Target, a fungal cyanovirin-N domain-containing protein: MYASKIVASLGLFLGLATATVNVGKDSAGDTVAWIGGESECTNVFIAGNGANPCGINFTLNNGVTFQLVGCGGAGLSLDNGDGSFNSNCQFGEQNLQCGIQQQWSCF

Starting binder, a 123-residue nanobody (VHH): DVQLVESGGGLVQAGGSLRLSCAASGFTGRIIYMYWGRQAPGKGREWVSGIYWDSGSTYYASSVKGRFTISRDNAKNTLYLQMNNLKPEDTALYYCATVLPGSSGSPIQKKYWGQGTQVTVSS

This is the structural model for those sequences.
Amino acid sequence: MYASKIVASLGLFLGLATATVNVGKDSAGDTVAWIGGESECTNVFIAGNGANPCGINFTLNNGVTFQLVGCGGAGLSLDNGDGSFNSNCQFGEQNLQCGIQQQWSCF
Amino acid sequence: DVQLVESGGGLVQAGGSLRLSCAASGFTGRIIYMYWGRQAPGKGREWVSGIYWDSGSTYYASSVKGRFTISRDNAKNTLYLQMNNLKPEDTALYYCATVLPGSSGSPIQKKYWGQGTQVTVSS
């Protein structure tokens, strides 16, 4: 009985779970984001080079909207489009394809 | 089909000026952000200047600040770059780029690029 409920809960959790959100810079120095596990070449625009990327709604290719919080502070986090907390972001630089440098991963 | 057409490039003496234009067409959404980039022979692409379409907020690479001025005409969907006090190191293919929401009202913001216009500054 509990195994069935655990499997159903895991299925519901996996169905509700969002992929990791990766954040970085493209070759123009613009702040971009993409879904973890998908190609960074599918990134979406957040903010132009030199602009503050926090507080700007951006929508990923799965149709889910987020915003960044804590730019220039102790750490970056991700809010949902409605302003509620989603996840913390962890810093880690990695040069990727399509001229992308990943800087953060939010999970 | 989104089209970006740059114009105004050419050959100019050091210390001279040029004005570039980029006409954007073939879309139904509002422009969010546009910028100029450049690529010199044998070098990587370099971001030059960007402007937010609605607010008009402008940003410049340190190498061009004080010499270049970005502007736009909202009604014509046209981006401009006034380049003054040109130097040989400004020689490059200059291209514009735009950020648009997706078609059919999608909020997903994607970039589109033009093919560029050549600027050559002789010493």
């Amino acid at each position: 009985m509990y195994a069935s409920k655990i499997v159903a809960s895991l299925g519901l959790f996996l169905g509700l779970a969002t992929a990791t959100v990766n954040v970085g810079k493209d070759s123009a120095g613009d702040t971009v984001a993409w879904i973890g596990g998908e190609s960074e070449c599918t990134n979406v625009f957040i903010a132009g080079n030199g602009a503050n990327p926090c507080g700007i709604n951006f929508t990923l290719n799965n149709g889910v909207t987020f915003q960044l919080v804590g730019c220039g502070g102790a750490g970056l986090s991700l809010d949902n489009g409605d302003g509620s907390f989603n996840s913390n972001c962890q810093f880690g630089e990695q040069n990727l394809q399509c001229g992308i440098q990943q800087q953060w991963s939010c999970f | 089909d989104v089209q970006l057409v740059e114009s105004g490039g050419g050959l100019v003496q050091a210390g001279g000026s040029l004005r570039l234009s980029c006409a954007a067409s073939g879309f139904t959404g509002r422009i969010i952000y546009m910028y100029w980039g450049r690529q010199a022979p044998g070098k990587g692409r370099e971001w030059v200047s960007g402007i937010y379409w609605d607010s008009g907020s402008t940003y410049y690479a340190s190498s061009v600040k004080g010499r270049f001025t970005i502007s736009r005409d909202n009604a014509k969907n046209t981006l401009y770059l006034q380049m003054n006090n040109l130097k040989p190191e400004d020689t490059a293919l200059y291209y514009c780029a735009t950020v648009l929401p997706g078609s059919s009202g999608s909020p997903i913001q994607k970039k589109y690029w033009g093919q560029g216009t050549q600027v050559t500054v002789s010493s």

The site ran along the target's V44 and F45 strand into the G48 to A51 loop, flanked by an acidic stretch from D26 to D30 and by T59 to N61. The binder's CDR3 lay against the strand and reached both flanks, CDR2 covered the loop, and CDR1 and the framework added contacts around target S27, A28 and F45.

All structures and outcomes here were computed, and none was measured in an experiment. Numbering is sequential along each chain and follows no antibody scheme. Each design was compared with the parent sequence, meaning the best one up to that point.

## Design 1: I108->V

Applied to this binder, I108->V in CDR3 was predicted to be detrimental to binding. Isoleucine had rested against target V44, T59 and L60. Valine, one carbon smaller, kept V44 and T59 but traded L60 for N61. Further along the loop, binder Q109 lost its packing against target F45, and binder K111 its packing against D30 and F45, suggesting that this side chain helped seat its neighbours.

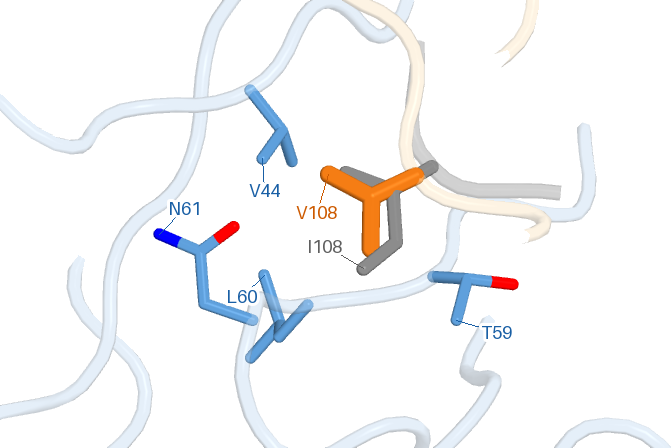
Binder I108->V beside target V44, T59, L60 and N61, with the old side chain gray, the new one orange and the target's residues blue. Each close-up shows one of several predicted models, with close polar atoms joined by dashes; the text follows the consensus of the predictions, so the two can differ.

## Design 2: Y59->S

Y59->S in CDR2, when placed in the parent sequence, shifted predicted binding unfavorably. The tyrosine had covered target G50 and A51, and with serine the binder had no reliable placement. Such small residues leave a shallow surface that suits a flat ring, and this particular parent may have depended on that contact.

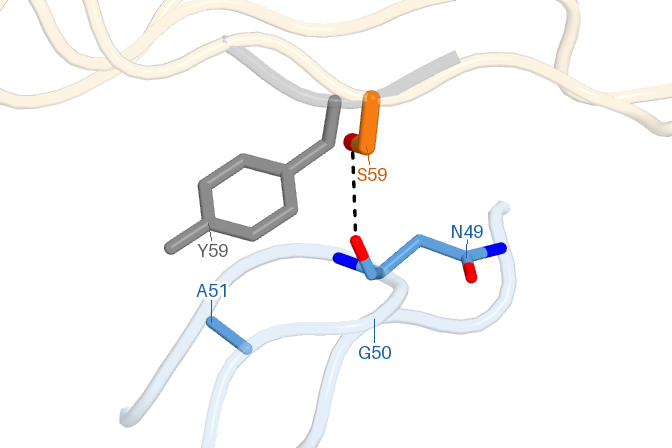
Binder Y59->S near target N49, G50 and A51.

## Design 3: I108->Y

Modelled binding after I108->Y was far worse than that of the parent sequence. Where isoleucine had fitted against target V44, T59 and L60, tyrosine gave no dependable complex. Its long, rigid ring was probably too much for a spot suited to a branched aliphatic group.

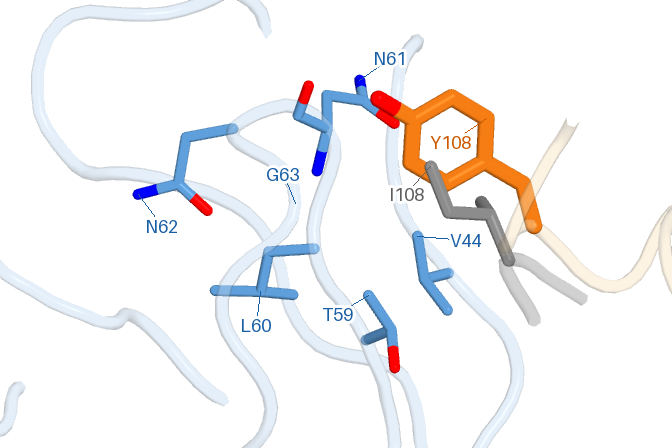
Binder I108->Y with target V44 and T59 through G63.

## Design 4: Y52->N

The Y52->N variant was predicted to lose a great deal of affinity. This CDR2 tyrosine had hydrogen-bonded to the backbone of target G48 while leaning on A51, and the variant's binding mode was uncertain. Asparagine can form hydrogen bonds too, but it likely lacked the reach and ring surface for the job.

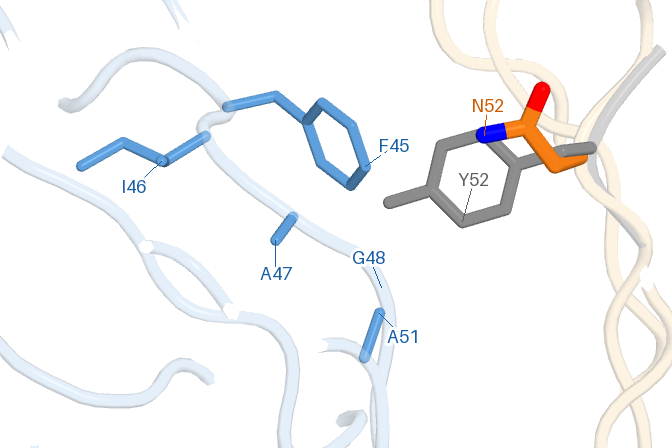
Binder Y52->N laid onto the parent's pose, with target F45 through G48 and A51.

## Design 5: V99->S

V99->S in CDR3 was predicted to be highly detrimental to binding. Valine had sat against target F45, a ring also contacted by binder Y33, Q109 and K111. The serine variant could not be placed with confidence, plausibly because a small hydroxyl side chain left a polar gap in that nonpolar packing.

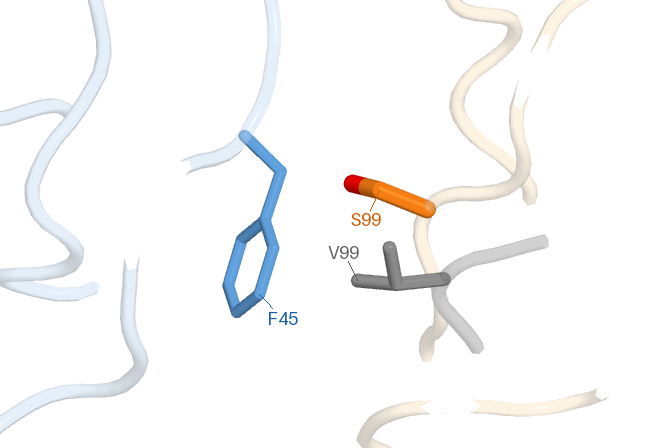
Binder V99->S overlaid on the parent's pose beside target F45.

## Design 6: Y59->N

Placed in the parent sequence, Y59->N shifted computed binding sharply for the worse. Tyrosine's contact with target G50 and A51 gave way to an unresolved pose. A short amide was presumably a poor substitute for the ring, though the contacts did not explain why it fared worse than serine.

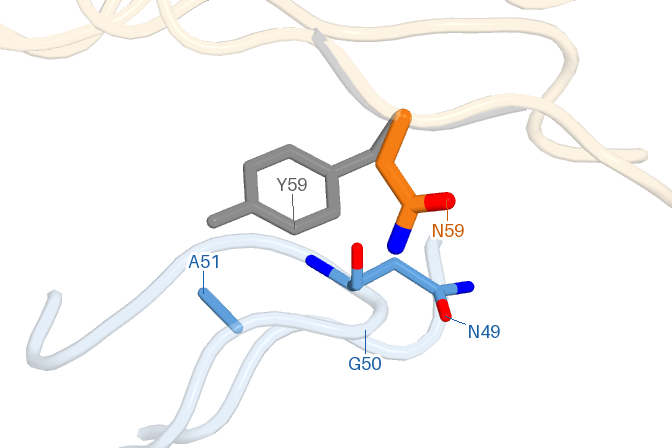
Binder Y59->N laid onto the parent's pose, with target N49, G50 and A51.

## Design 7: K111->N

Predicted binding after K111->N in CDR3 was far weaker than that of the parent sequence. Lysine had formed salt bridges with target D26 and D30 and lain against D30 and F45. No convincing complex emerged with asparagine, which is shorter and neutral and so probably left the aspartates without a partner.

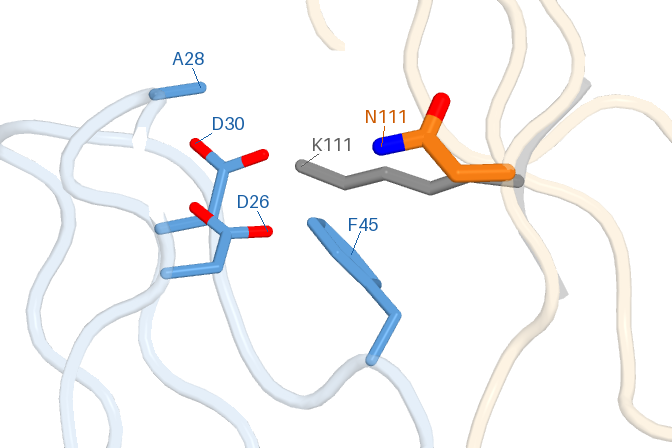
Binder K111->N overlaid on the parent's pose, with target D26, A28, D30 and F45.

## Design 8: Q109->L

The Q109->L variant gained predicted affinity and became the parent sequence. Old and new CDR3 residues alike made a backbone-to-backbone hydrogen bond with target F45 and packed against it, although binder K111 no longer touched F45 in the variant. The likely benefit was a better chemical match, with a wholly nonpolar side chain beside the aromatic ring and the main-chain bond intact.

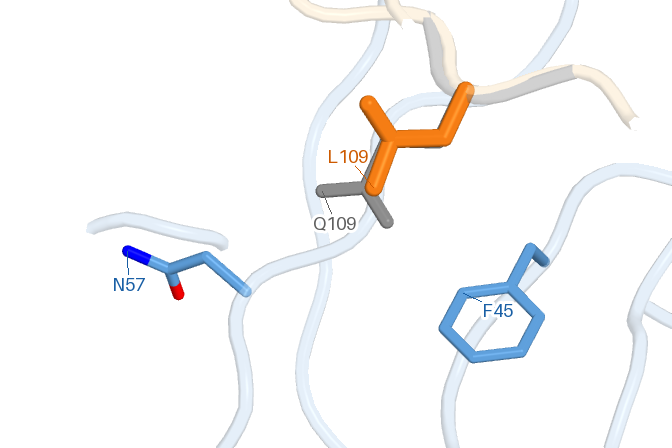
Binder Q109->L with target F45 and N57.

## Design 9: K110->L

Applied to the new parent, K110->L in CDR3 was predicted to be very harmful to binding. Lysine had hydrogen-bonded to target N61 and the backbone of T42, whereas the leucine variant found no trustworthy pose. Leucine's side chain cannot donate a hydrogen bond, so the chemistry that suited position 109 appeared misplaced just one residue along.

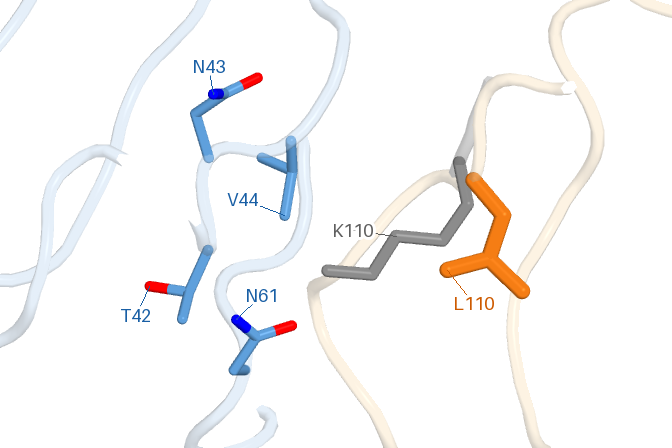
Binder K110->L laid onto the parent's pose, with target T42, N43, V44 and N61.

## Design 10: I108->G

I108->G moved modelled binding in an unfavorable direction. In this parent, isoleucine had packed against target T59, L60 and N61, while glycine only grazed those residues and V44. Binder S106 picked up a hydrogen bond to target N61 and binder P107 came against the same residue, but these additions apparently could not replace the missing side chain.

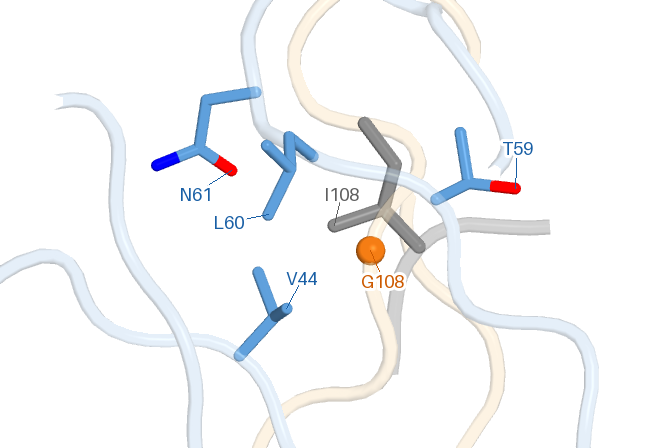
Binder I108->G with target V44, T59, L60 and N61.

## Design 11: Y59->S with L109

Predicted binding after Y59->S, now in the L109 background, was on par with that of the parent sequence. Serine exchanged the ring's packing on target G50 and A51 for a hydrogen bond to the N49 backbone, and binder K110 gained one to the backbone of target N43. The same mutation had hurt in design 2, so L109 may have made the ring easier to spare. With no clear gain, Y59 stayed.

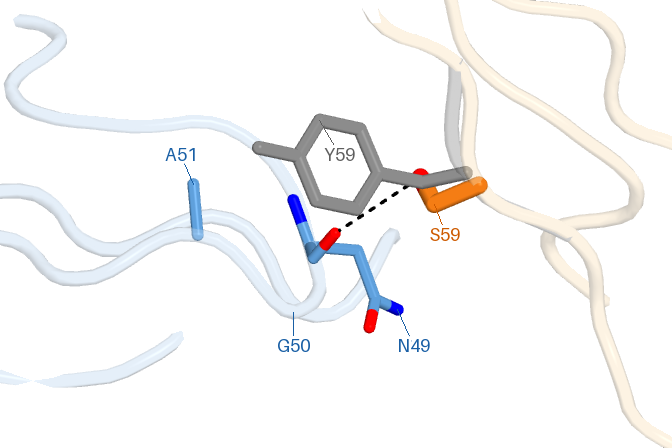
Binder Y59->S alongside target N49, G50 and A51.

## Design 12: K111->E

The K111->E variant suffered a large loss of computed affinity. Lysine had paired with target D26 and D30, and with glutamate the complex was poorly defined. Bringing a carboxylate toward those aspartates would be expected to turn attraction into repulsion.

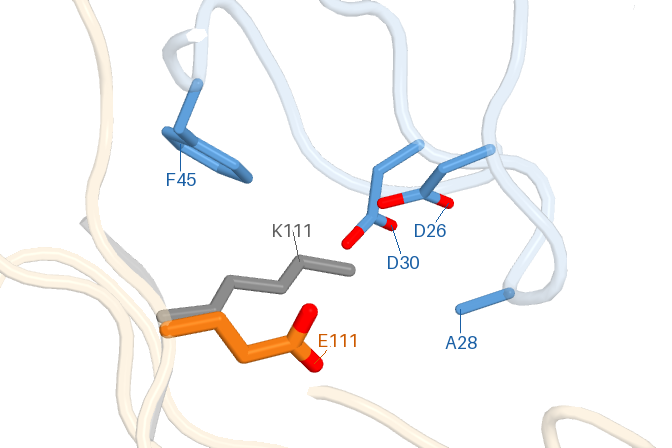
Binder K111->E laid onto the parent's pose, with target D26, A28, D30 and F45.

## Design 13: K110->T

In this binder, K110->T was predicted to be strongly detrimental. Lysine's hydrogen bonds to target N61 and the T42 backbone gave way to an uncertain placement. Threonine is polar but short and uncharged, which suggested that the position needed lysine's reach, its ammonium group, or both.

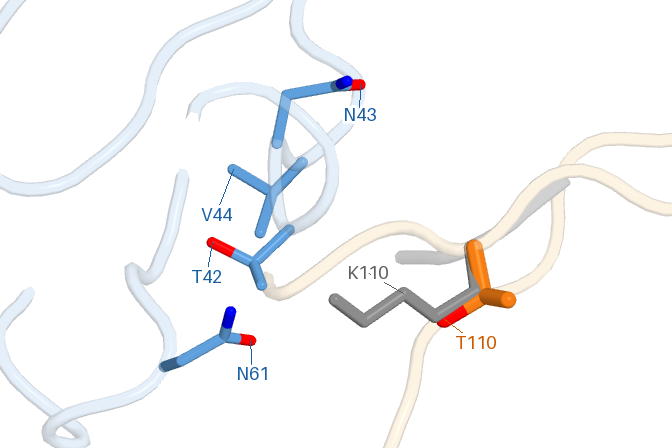
Binder K110->T overlaid on the parent's pose, with target T42, N43, V44 and N61.

## Design 14: G102->T

G102->T in CDR3, when placed in the parent sequence, shifted predicted binding favorably and was carried forward with L109. Neither glycine nor threonine made a lasting contact with the target, although binder K110 now packed against target V44. Threonine allows fewer backbone conformations and may have steadied the loop, but the contacts alone did not establish a cause.

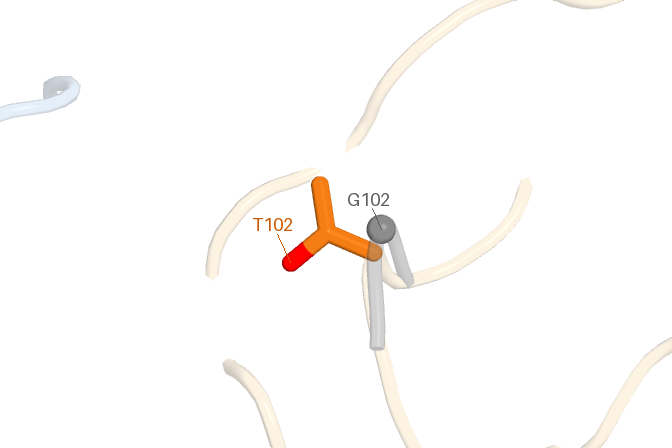
Binder G102->T, with no target residue close enough to be drawn.

## Design 15: Y35->L

Modelled binding after Y35->L in CDR1 was better than that of the parent sequence, so L35 joined T102 and L109. Leucine rested on target A28, just as tyrosine had. Elsewhere, binder K110 regained the hydrogen bond to the target's T42 backbone seen in earlier designs. A compact aliphatic side chain may simply have fitted the alanine's methyl group more comfortably than a bulky phenol.

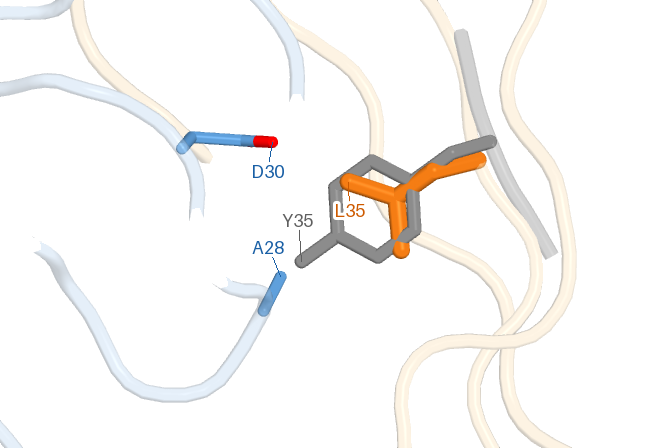
Binder Y35->L with target A28 and D30.

## Design 16: K110->P

The K110->P variant was predicted to lose much of its affinity. Lysine had lain along target V44 while bonding to N61 and the T42 backbone, and proline yielded no reliable pose. Besides lacking a hydrogen bond donor, proline may have distorted the main chain next to the pairing of binder L109 with target F45.

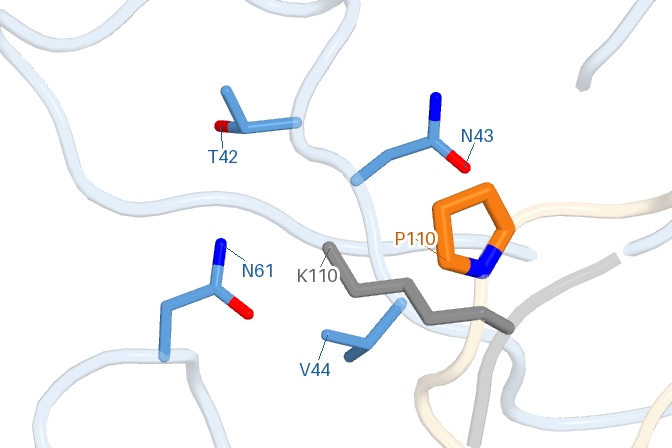
Binder K110->P laid onto the parent's pose, with target T42, N43, V44 and N61.

## Design 17: P107->D

Applied to the parent sequence, P107->D in CDR3 was predicted to be severely detrimental to binding. Proline had sat against target T59, and the aspartate variant could not be positioned with any certainty. Lost packing, a looser loop or the added negative charge could each have contributed, and this one substitution did not separate them.

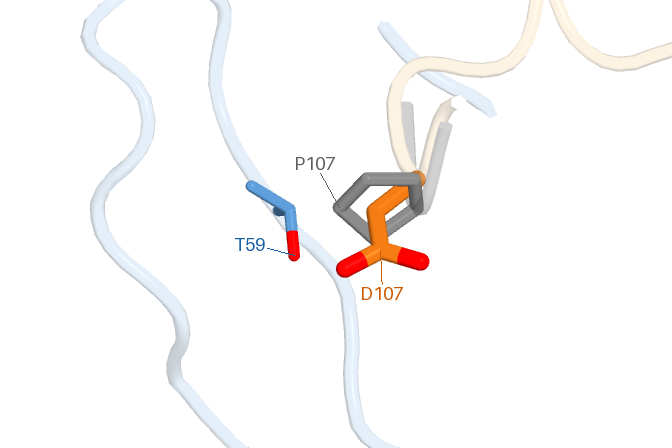
Binder P107->D overlaid on the parent's pose beside target T59.

## Design 18: Y52->A

Y52->A produced a large unfavorable shift in computed binding. Tyrosine had bonded to the backbone of target G48 and touched A51, whereas alanine held no consistent contact with the target. Together with the asparagine result, this implied that short side chains could not span the distance to the loop, whether polar or not.

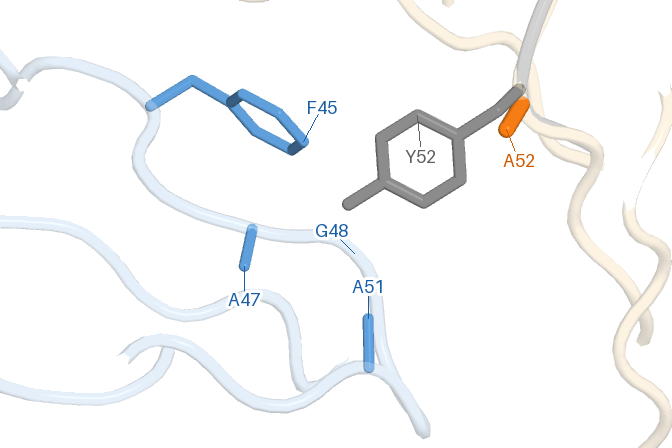
Binder Y52->A with target F45, A47, G48 and A51.

## Design 19: K111->D

Predicted binding after K111->D was far worse than that of the parent sequence. Lysine had bridged to target D26 and D30, and aspartate left no well-defined complex. Since neutral asparagine had also fared very badly, losing the long, positive side chain was probably damaging enough even without repulsion.

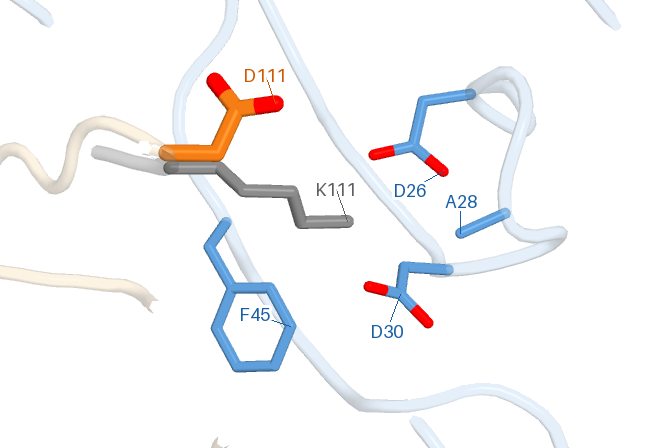
Binder K111->D laid onto the parent's pose, with target D26, A28, D30 and F45.

## The best design and what the target favored

The best sequence was design 15, which combined Y35->L, G102->T and Q109->L: DVQLVESGGGLVQAGGSLRLSCAASGFTGRIIYMLWGRQAPGKGREWVSGIYWDSGSTYYASSVKGRFTISRDNAKNTLYLQMNNLKPEDTALYYCATVLPTSSGSPILKKYWGQGTQVTVSS

Its predicted binding was far better than that of the starting binder, and its interface was modelled with confidence.

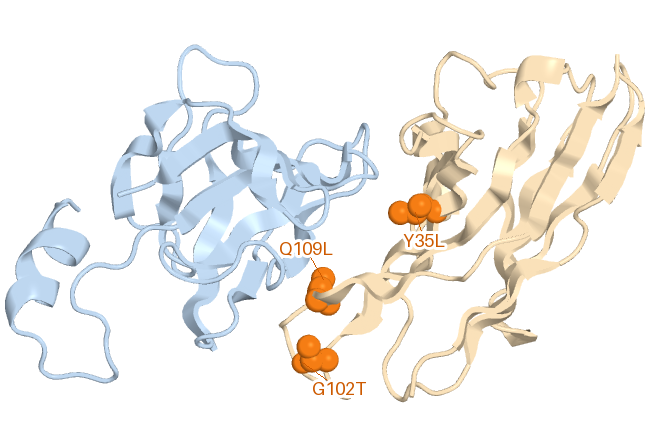
The whole final complex, with the target pale blue, the binder pale orange and the side chains that differ from the start as orange spheres.

The predictions favored a binder that paired its CDR3 backbone with target F45 and surrounded that ring with nonpolar surface, through valine at 99 and leucine at 109. Next to these, they favored lysine at 110, reaching target N61 and the T42 backbone, and lysine at 111, meeting target D26 and D30. Every replacement tried at either lysine was very costly. Against target T59 and its neighbours, proline at 107 was preferred to aspartate, and isoleucine at 108 to both smaller and larger residues.

Outside CDR3, the predictions favored tyrosine at 52 to reach the target's G48 backbone and leucine at 35 over target A28. Tyrosine was the safer choice at 59, where serine was tolerated only once L109 was present. Binder Y33, R45 and W47 also touched the target but were never varied, while threonine at 102 helped without a steady contact of its own.

The changes to avoid, on these predictions, were shortening Y52, putting a small polar residue at 99 or asparagine at 59, resizing I108, giving up either lysine, and placing an acid at 107 or opposite the target's aspartates.